# Design review: an antibody Fv against ComG operon protein 7

The target was ComG operon protein 7 from Bacillaceae.

Target sequence: MPTLFFLLLLTLYLLWQVDYYHREQAYLHNQKNLMHLENLLHIGVQKAVTNHEHDFFIRLPIGDVLGERLEDSEGTYKLKATLRNGKERVATFTVSPSGEMLHYKEGD

Starting Fv sequence: VH: QITLKESGPTLVKPTQTLTLTCTFSGFSPNKGIVPVSWIRQPPGKALEWLASIASKRLKLYNPSLKSRLTVTKDTSKNQVVLTMTNMDPVDTATYYCARDRNGALDYWGQGTLVTVSS VL: DIQMTQSPSSLSTSVGDRVTITCRASQDNGLPLAWYQQKPGKAPKLLIYDTDNRESGVASRFSGSGSGTDFTFTISSLQPEDVATYFCQQATSDSTTFGQGTKLEIK

Co-folded model of the target and the binder:
Amino acid sequence: MPTLFFLLLLTLYLLWQVDYYHREQAYLHNQKNLMHLENLLHIGVQKAVTNHEHDFFIRLPIGDVLGERLEDSEGTYKLKATLRNGKERVATFTVSPSGEMLHYKEGD
Amino acid sequence: QITLKESGPTLVKPTQTLTLTCTFSGFSPNKGIVPVSWIRQPPGKALEWLASIASKRLKLYNPSLKSRLTVTKDTSKNQVVLTMTNMDPVDTATYYCARDRNGALDYWGQGTLVTVSS
Amino acid sequence: DIQMTQSPSSLSTSVGDRVTITCRASQDNGLPLAWYQQKPGKAPKLLIYDTDNRESGVASRFSGSGSGTDFTFTISSLQPEDVATYFCQQATSDSTTFGQGTKLEIK
């Protein structure tokens, strides 16, 4: 039945299109999350550098950033950025005596 | 899974200091900082936030009660301790600890009723 | 600083009815809202976080919406087990504030 064969191929094509759409949407969502996490981490670095605070917590519409100055270390901070959906990223860095960021590293 | 349990005295006399401990169970040591909030509820009344602690130095207090509250955290024991000074009968309430997930309290302890009377 | 005003303070309605509870923040800080259910003698249970996301295991009849200062919690079709007190909550960098609660009963 040629007609039944065409219906099968059309069905497989539509399923493939739906799967492709979902994968593309997941990729874009992940890139948005990464961008927001990077923005939160940059806000945390700015807070540490400009205000010379030991520890801080900032709540923003896109998420939170927590900064903790490590004890017994010279100007080393640990940052944690968390989105409203629970995605998170950590970073560590050191602020030099002149106020420059050094040794920035993401991950734990 | 994460569970929380409040422990401490259930009866306190006026002017005394209340000390409550919140103990985590099922906590993963690789999760890092787990913010905890203390909330109370007088019988038949609304919830009132008391304090939150995210780290050893990052603490928030209800401004109306700040002079009476101290919160501390011992991550090695998975414990948070609340101290409230100069207790009064109006402080009679059920006291809860809860995990703070991005501003929402997703896991609550069962609560402990603290009665303040002579 | 933030005050949360919940409305109504109590509500009595029928099984199957749509229930709407509102919460108004005293300031527009761009921050999300959470909704809790509390049954007598029990700790509150988180239903909605980040204004409109259902917590895992929460029935689909519960929903939240809103922005700015005005937030809404909805039960699309009231069930007998939904009899409880409902609270809204917002947390800022400095504090956490609950609404005064809405007691929901069935006629």
């Amino acid at each position: 039945m040629p007609t039944l064969f065409f219906l099968l191929l059309l069905t497989l094509y539509l399923l493939w299109q739906v799967d492709y759409y979902h994968r593309e949407q997941a990729y874009l969502h992940n890139q948005k999350n990464l961008m927001h996490l990077e923005n939160l981490l940059h806000i945390g670095v700015q807070k540490a550098v400009t205000n010379h605070e030991h520890d801080f917590f900032i709540r923003l519409p896109i998420g939170d950033v927590l900064g903790e100055r490590l004890e017994d270390s010279e100007g080393t901070y640990k940052l944690k950025a968390t989105l409203r959906n629970g995605k998170e990223r950590v970073a560590t860095f050191t602020v030099s005596p002149s106020g420059e960021m050094l040794h920035y590293k993401e991950g734990d | 899974q994460i569970t929380l349990k409040e422990s401490g005295p259930t009866l306190v006399k006026p002017t005394q200091t209340l000390t409550l401990t919140c103990t985590f169970s099922g906590f993963s040591p690789n999760k890092g900082i787990v913010p905890v909030s203390w909330i109370r509820q007088p019988p038949g009344k609304a919830l009132e936030w008391l304090a939150s602690i995210a780290s050893k130095r990052l603490k928030l207090y209800n401004p109306s009660l700040k002079s009476r509250l101290t919160v501390t955290k011992d991550t090695s024991k998975n414990q948070v301790v609340l101290t409230m000074t100069n207790m009064d009968p109006v402080d009679t309430a059920t006291y809860y600890c809860a995990r703070d997930r991005n501003g929402a309290l997703d896991y609550w302890g069962q609560g402990t009723l603290v009665t303040v009377s002579s | 600083d933030i005050q949360m005003t919940q409305s109504p303070s109590s509500l009595s309605t029928s099984v199957g009815d749509r229930v709407t509870i509102t919460c108004r923040a005293s300031q527009d800080n761009g921050l999300p809202l959470a909704w809790y259910q509390q049954k007598p003698g029990k700790a509150p249970k988180l239903l909605i976080y980040d204004t409109d996301n259902r917590e895992s295991g929460v029935a689909s009849r519960f929903s939240g919406s809103g922005s700015g200062t005005d937030f809404t919690f909805t039960i699309s079709s009231l069930q007998p087990e939904d009899v409880a007190t409902y609270f809204c909550q917002q947390a800022t960098s400095d504090s956490t504030t609950f609404g005064q609660g809405t007691k929901l009963e069935i006629k």

None of these binders was made or assayed, so every structure and every effect on binding is a prediction.

## The light-chain framework and CDR-L1

The first design carried L:Y49R (H: and L: mark the binder's heavy and light chains, target residues have no prefix, and each chain is numbered sequentially). The original framework tyrosine only grazed R84. The calculation was indifferent to the substitution. The arginine found no lasting partner on the target, although the backbone of L:A91 gained a hydrogen bond to R59. The position probably lay too far out for either side chain to matter. The starting Fv remained the template, meaning the best design so far and the one on which the next was built.

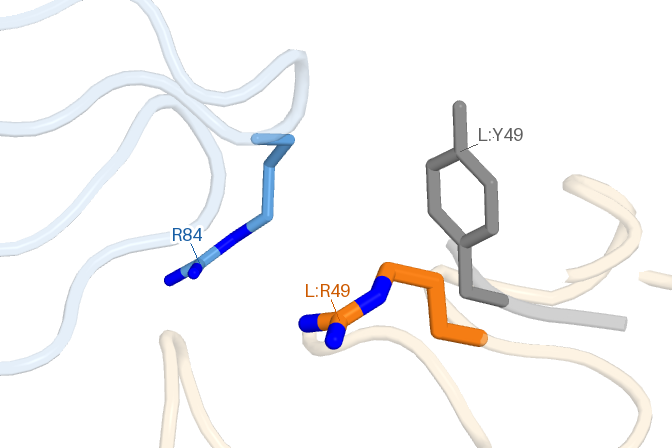
L:Y49R beside target R84, with the old side chain in gray, the new one in orange and the target in blue. These views use one predicted model apiece and draw its polar contacts as dashes; the description keeps to bonds found in a majority of the models.

L:L31W replaced a CDR-L1 leucine that rested against R59, L60 and P61. This substitution was expected to hurt, and the leucine stayed. Tryptophan covered the same residues, but contacts shifted elsewhere: H:P35 and H:A54 met F57 and H:D100 formed a salt bridge with R59, while H:L58 left L66 and L:S93 lost its hydrogen bond to the R59 backbone. The larger ring may have changed how the Fv sat on the target, at a cost the new contacts did not repay.

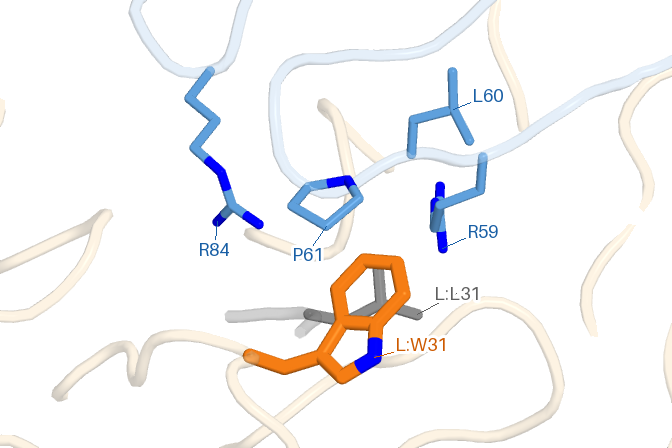
L:L31W with target residues R59, L60, P61 and R84.

## CDR-H2 and CDR-L3 along the F56–L60 strand

In CDR-H2, H:A54P changed an alanine that had only marginal contact with L66. The calculation favored it, and this design became the template. Proline lay against F57, and H:S55 took over from H:L58 in contacting L66. The proline ring plausibly offered the aromatic side chain more nonpolar surface, and its restricted backbone may also have steadied the loop.

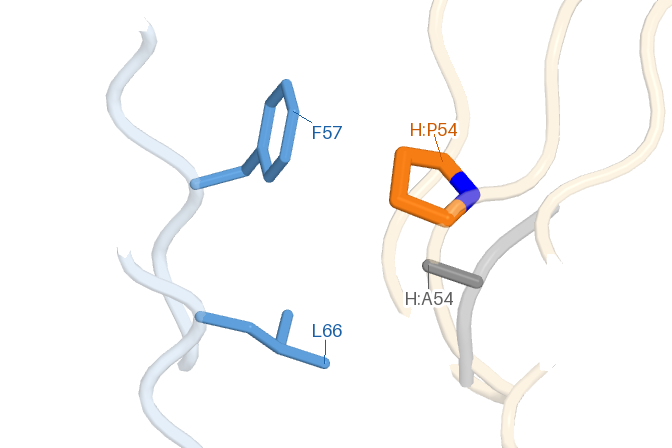
H:A54P near target residues F57 and L66.

H:R57Q removed an arginine that formed salt bridges with D55 and E71 and a hydrogen bond to the backbone of R69. Predicted binding was essentially unchanged, so the template was kept. Glutamine leaned on target residue H54 and hydrogen-bonded to E71. These contacts may have offset the loss, or the salt bridges may have been worth little, as is common where water competes for charged groups.

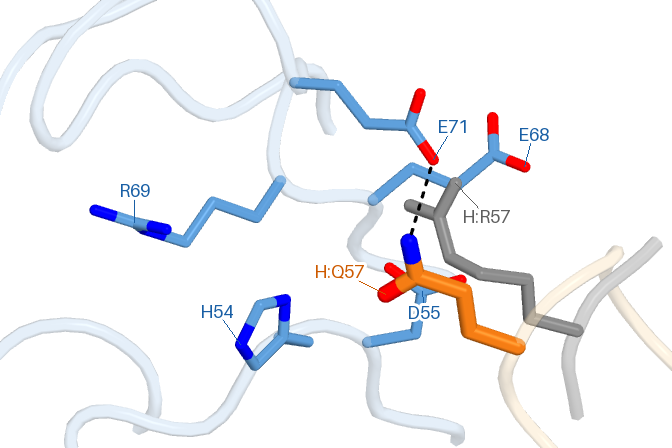
H:R57Q among target residues H54, D55, E68, R69 and E71.

The next design, L:S93W, altered the CDR-L3 serine that hydrogen-bonded to the backbone of R59. It was strongly disfavored by the calculation and was set aside. Tryptophan lost that bond and merely brushed F57 and R59. Elsewhere H:S55 left L66, while H:N102 gained packing against D64 and a hydrogen bond to the T82 backbone, and L:Y49 settled against R84. A bulky ring apparently could not stand in for a small polar group so close to the target's main chain.

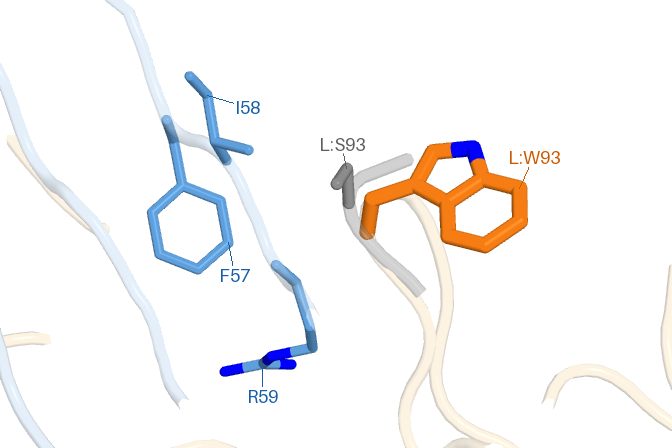
L:S93W alongside target residues F57, I58 and R59.

H:R57N put a short amide in place of the arginine that reached D55, E71 and the R69 backbone. The result was level with the template, which stayed as it was. Asparagine made only faint contact with D55 and E71, while H:S55 picked up a hydrogen bond to D55. Giving up so much direct contact at no clear cost suggested that the salt bridges here were dispensable.

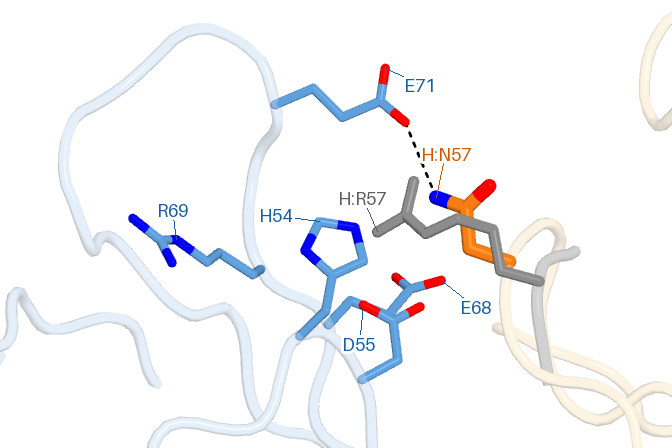
H:R57N with target residues H54, D55, E68, R69 and E71.

With H:R57K, the same arginine, paired with D55 and E71, became lysine. This was expected neither to help nor to hurt, and arginine was retained. Lysine reproduced the salt bridges and the bond to the R69 backbone and also lay against D55, to which H:S55 again hydrogen-bonded. Since arginine, lysine, glutamine and asparagine all fared alike, the position seemed to accept polar side chains with or without a positive charge.

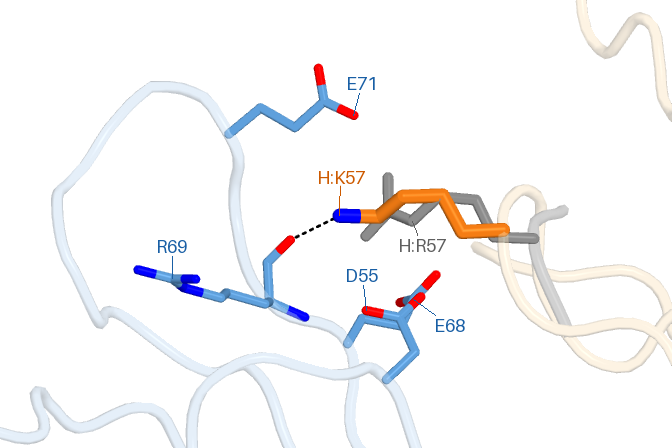
H:R57K near target residues D55, E68, R69 and E71.

L:S93L exchanged the serine bonded to the R59 backbone for a branched, nonpolar residue. The substitution was expected to hurt badly and was not carried forward. The calculation could not place this Fv on the target with confidence, so there were no reliable contacts to interpret. Leucine and tryptophan are both larger than serine and both lack its hydroxyl. Crowding, loss of the hydrogen bond or the two together could therefore account for the results at this position.

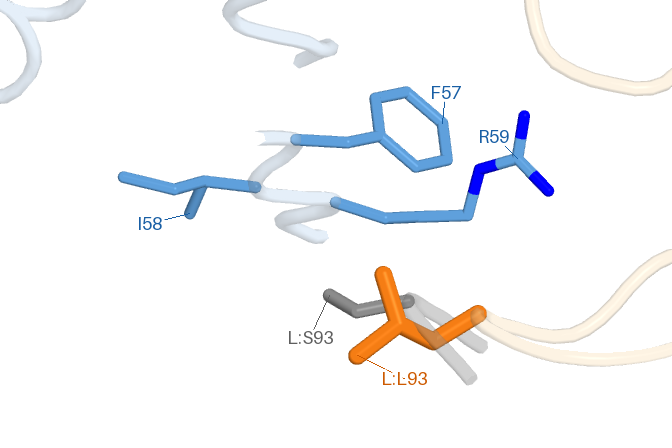
L:S93L with target residues F57, I58 and R59.

H:L58D introduced a carboxylate where leucine had lain across D55, F56 and F57. The calculation disfavored it, and the template kept its leucine. Aspartate still touched D55 and F56, but traded packing against F57 for a hydrogen bond to that residue's backbone. H:S55 moved from L66 to D55, and H:K56 gained a salt bridge with E71. The added polar contacts probably could not make up for removing nonpolar surface from an aromatic patch and placing a negative charge beside D55.

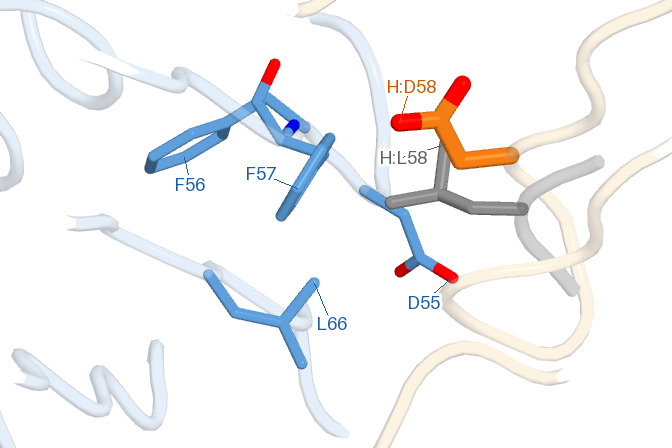
H:L58D beside target residues D55, F56, F57 and L66.

## CDR-H3 around D64 and R84

H:N102L replaced an asparagine that, in the current template, hydrogen-bonded to D64. It was expected to help, and it joined H:A54P in the template. Leucine fitted against D64, T82 and R84, and its backbone hydrogen-bonded to R84. The contacts of H:I33 with L66 and of H:L58 with D55 were lost. Although the leucine's partners were polar or charged, such residues also have carbon-rich surfaces, and covering these was probably worth more than the asparagine's hydrogen bond.

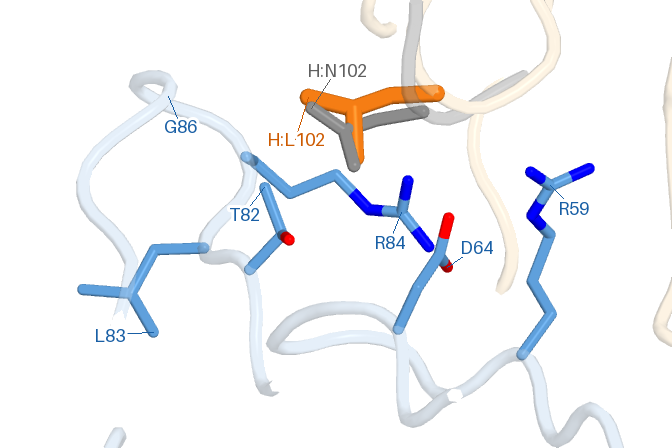
H:N102L among target residues R59, D64, T82, L83, R84 and G86.

In the same loop, H:D100Y changed an aspartate that only skimmed R59. The design came out about even with the template and was not adopted. Tyrosine reached F57 and hydrogen-bonded to R59 and D64. In addition, H:I33 met E68, and H:S55 and H:L58 engaged D55. However, H:L102 lost its packing against D64 and its backbone bond to R84, so gains at one position may have been cancelled further along the loop.

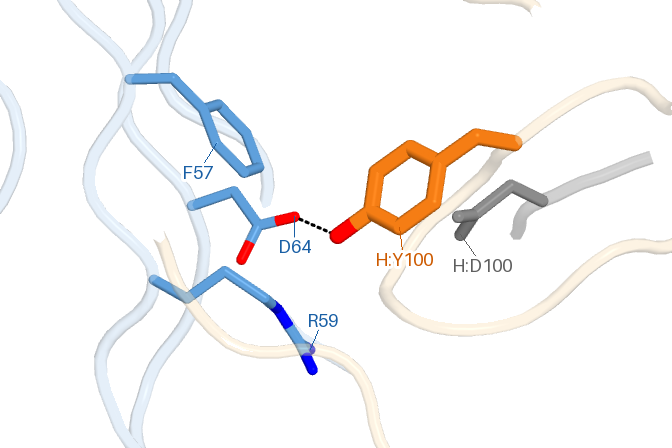
H:D100Y with target residues F57, R59 and D64.

## CDR-H1 and CDR-H2 facing F57, E68 and K80

H:I33N made a polar residue of a CDR-H1 isoleucine that by this stage had just a glancing contact with E68. The calculation showed no clear preference, and isoleucine was kept. Asparagine held no consistent contact with the target, while H:L58 regained its contact with D55. In this template the position was apparently too loosely engaged for its chemistry to count.

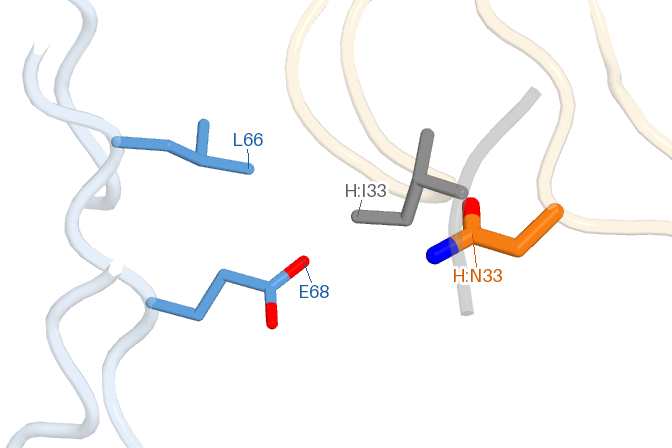
H:I33N near target residues L66 and E68.

H:S55E lengthened and charged a CDR-H2 serine that sat against L66. Its predicted effect was neutral, leaving the template unchanged. Glutamate lay along L66 and E68 and formed a salt bridge with K80, but also brought its charge close to that of E68. The backbones of H:K56 and H:R57 bonded to E68 and H:P54 reached L66, whereas H:L102 lost contact with D64. Attraction to K80 and repulsion from E68 may have roughly balanced.

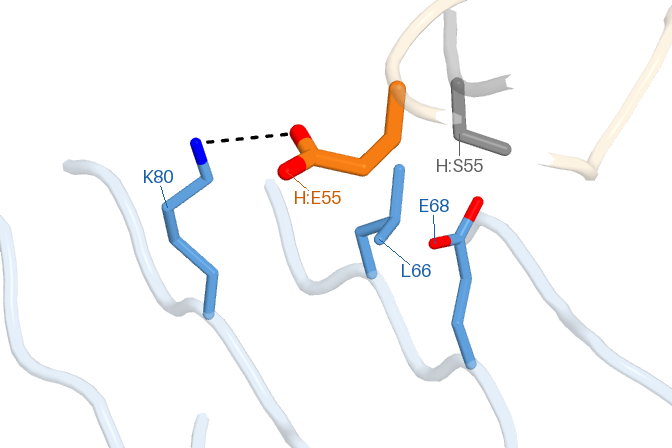
H:S55E with target residues L66, E68 and K80.

H:P35F replaced a CDR-H1 proline that had no persistent contact with the target. This design was favored by the calculation and became the template. Phenylalanine reached F57, H:I33 came to rest against F57 and D64, and the backbone of H:G32 gained a hydrogen bond to K80. The benefit probably came from the aromatic contact, from a loop that could approach more closely without the proline, or from both.

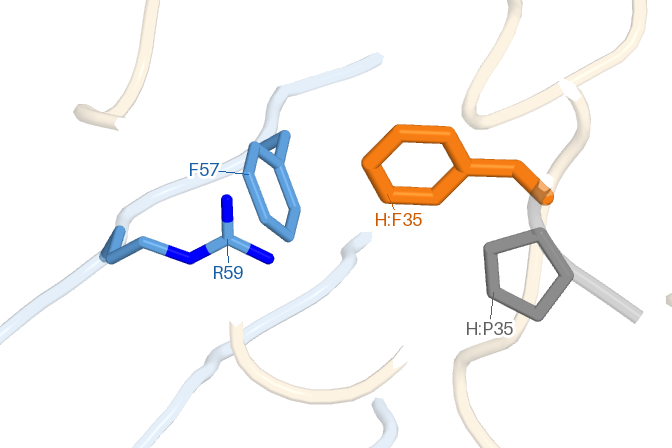
H:P35F beside target residues F57 and R59.

H:P29Y changed another proline in that loop, one in slight contact with K80. No appreciable change in binding was expected, and the proline stayed. The new residue hydrogen-bonded to K80 through its backbone, with no evident role for the ring. That bond apparently added little at the margin of the interface.

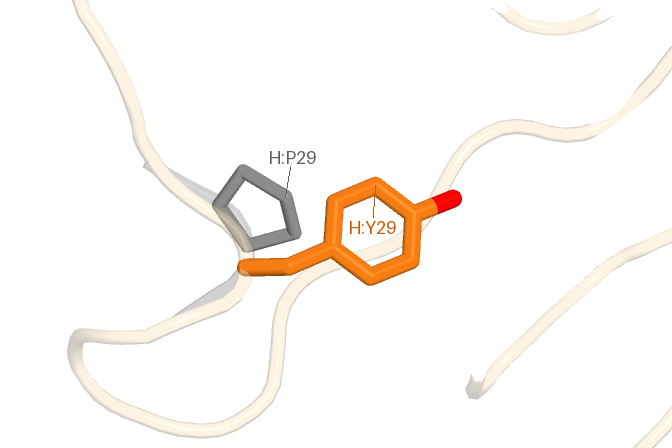
H:P29Y, with no target residue near enough to be drawn.

## The whole interface

The best design of the series was H:P35F/H:A54P/H:N102L. The calculation strongly favored it over the starting Fv and predicted its interface with confidence.

Final Fv sequence: VH: QITLKESGPTLVKPTQTLTLTCTFSGFSPNKGIVFVSWIRQPPGKALEWLASIPSKRLKLYNPSLKSRLTVTKDTSKNQVVLTMTNMDPVDTATYYCARDRLGALDYWGQGTLVTVSS VL: DIQMTQSPSSLSTSVGDRVTITCRASQDNGLPLAWYQQKPGKAPKLLIYDTDNRESGVASRFSGSGSGTDFTFTISSLQPEDVATYFCQQATSDSTTFGQGTKLEIK

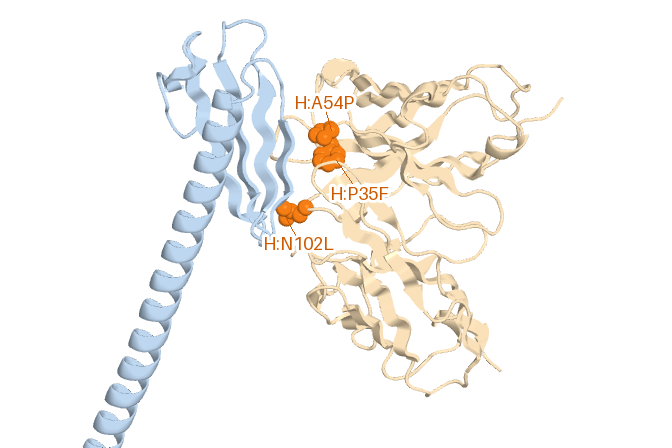
The final complex, with the target in pale blue, the binder in pale orange and the side chains that differ from the start as orange spheres.

The predictions favored nonpolar cover for F57, supplied in the final model by H:I33, H:F35, H:P54 and H:L58. Phenylalanine at H:35 and proline at H:54 were each expected to help, while aspartate at H:58 was expected to hurt. H:I33 also ended up against D64, V65, L66, K80 and A81, so its earlier tolerance of asparagine may not carry over. At H:102, leucine was preferred to asparagine and spanned D64, T82, L83 and R84.

On the light chain, the calculation favored keeping the small, hydrogen-bonding L:S93 against the R59 backbone and the medium-sized L:L31 over R59, L60 and P61. L:P32 and L:D50 lay against R84 but were never varied.

Charged residues completed the modelled interface: H:K56 paired with E71, H:R57 with D55 and E71, H:D100 with R59, and H:R101 with E88. Of these, only H:57 and H:100 were varied, and both accepted uncharged replacements in earlier templates.

Overall, the predictions favored a binder with hydrophobic side chains around F57, a leucine against the T82–R84 stretch and a serine at the R59 backbone. They argued against an acid at H:58, tryptophan at L:31 and, most strongly, a bulky hydrophobic residue at L:93.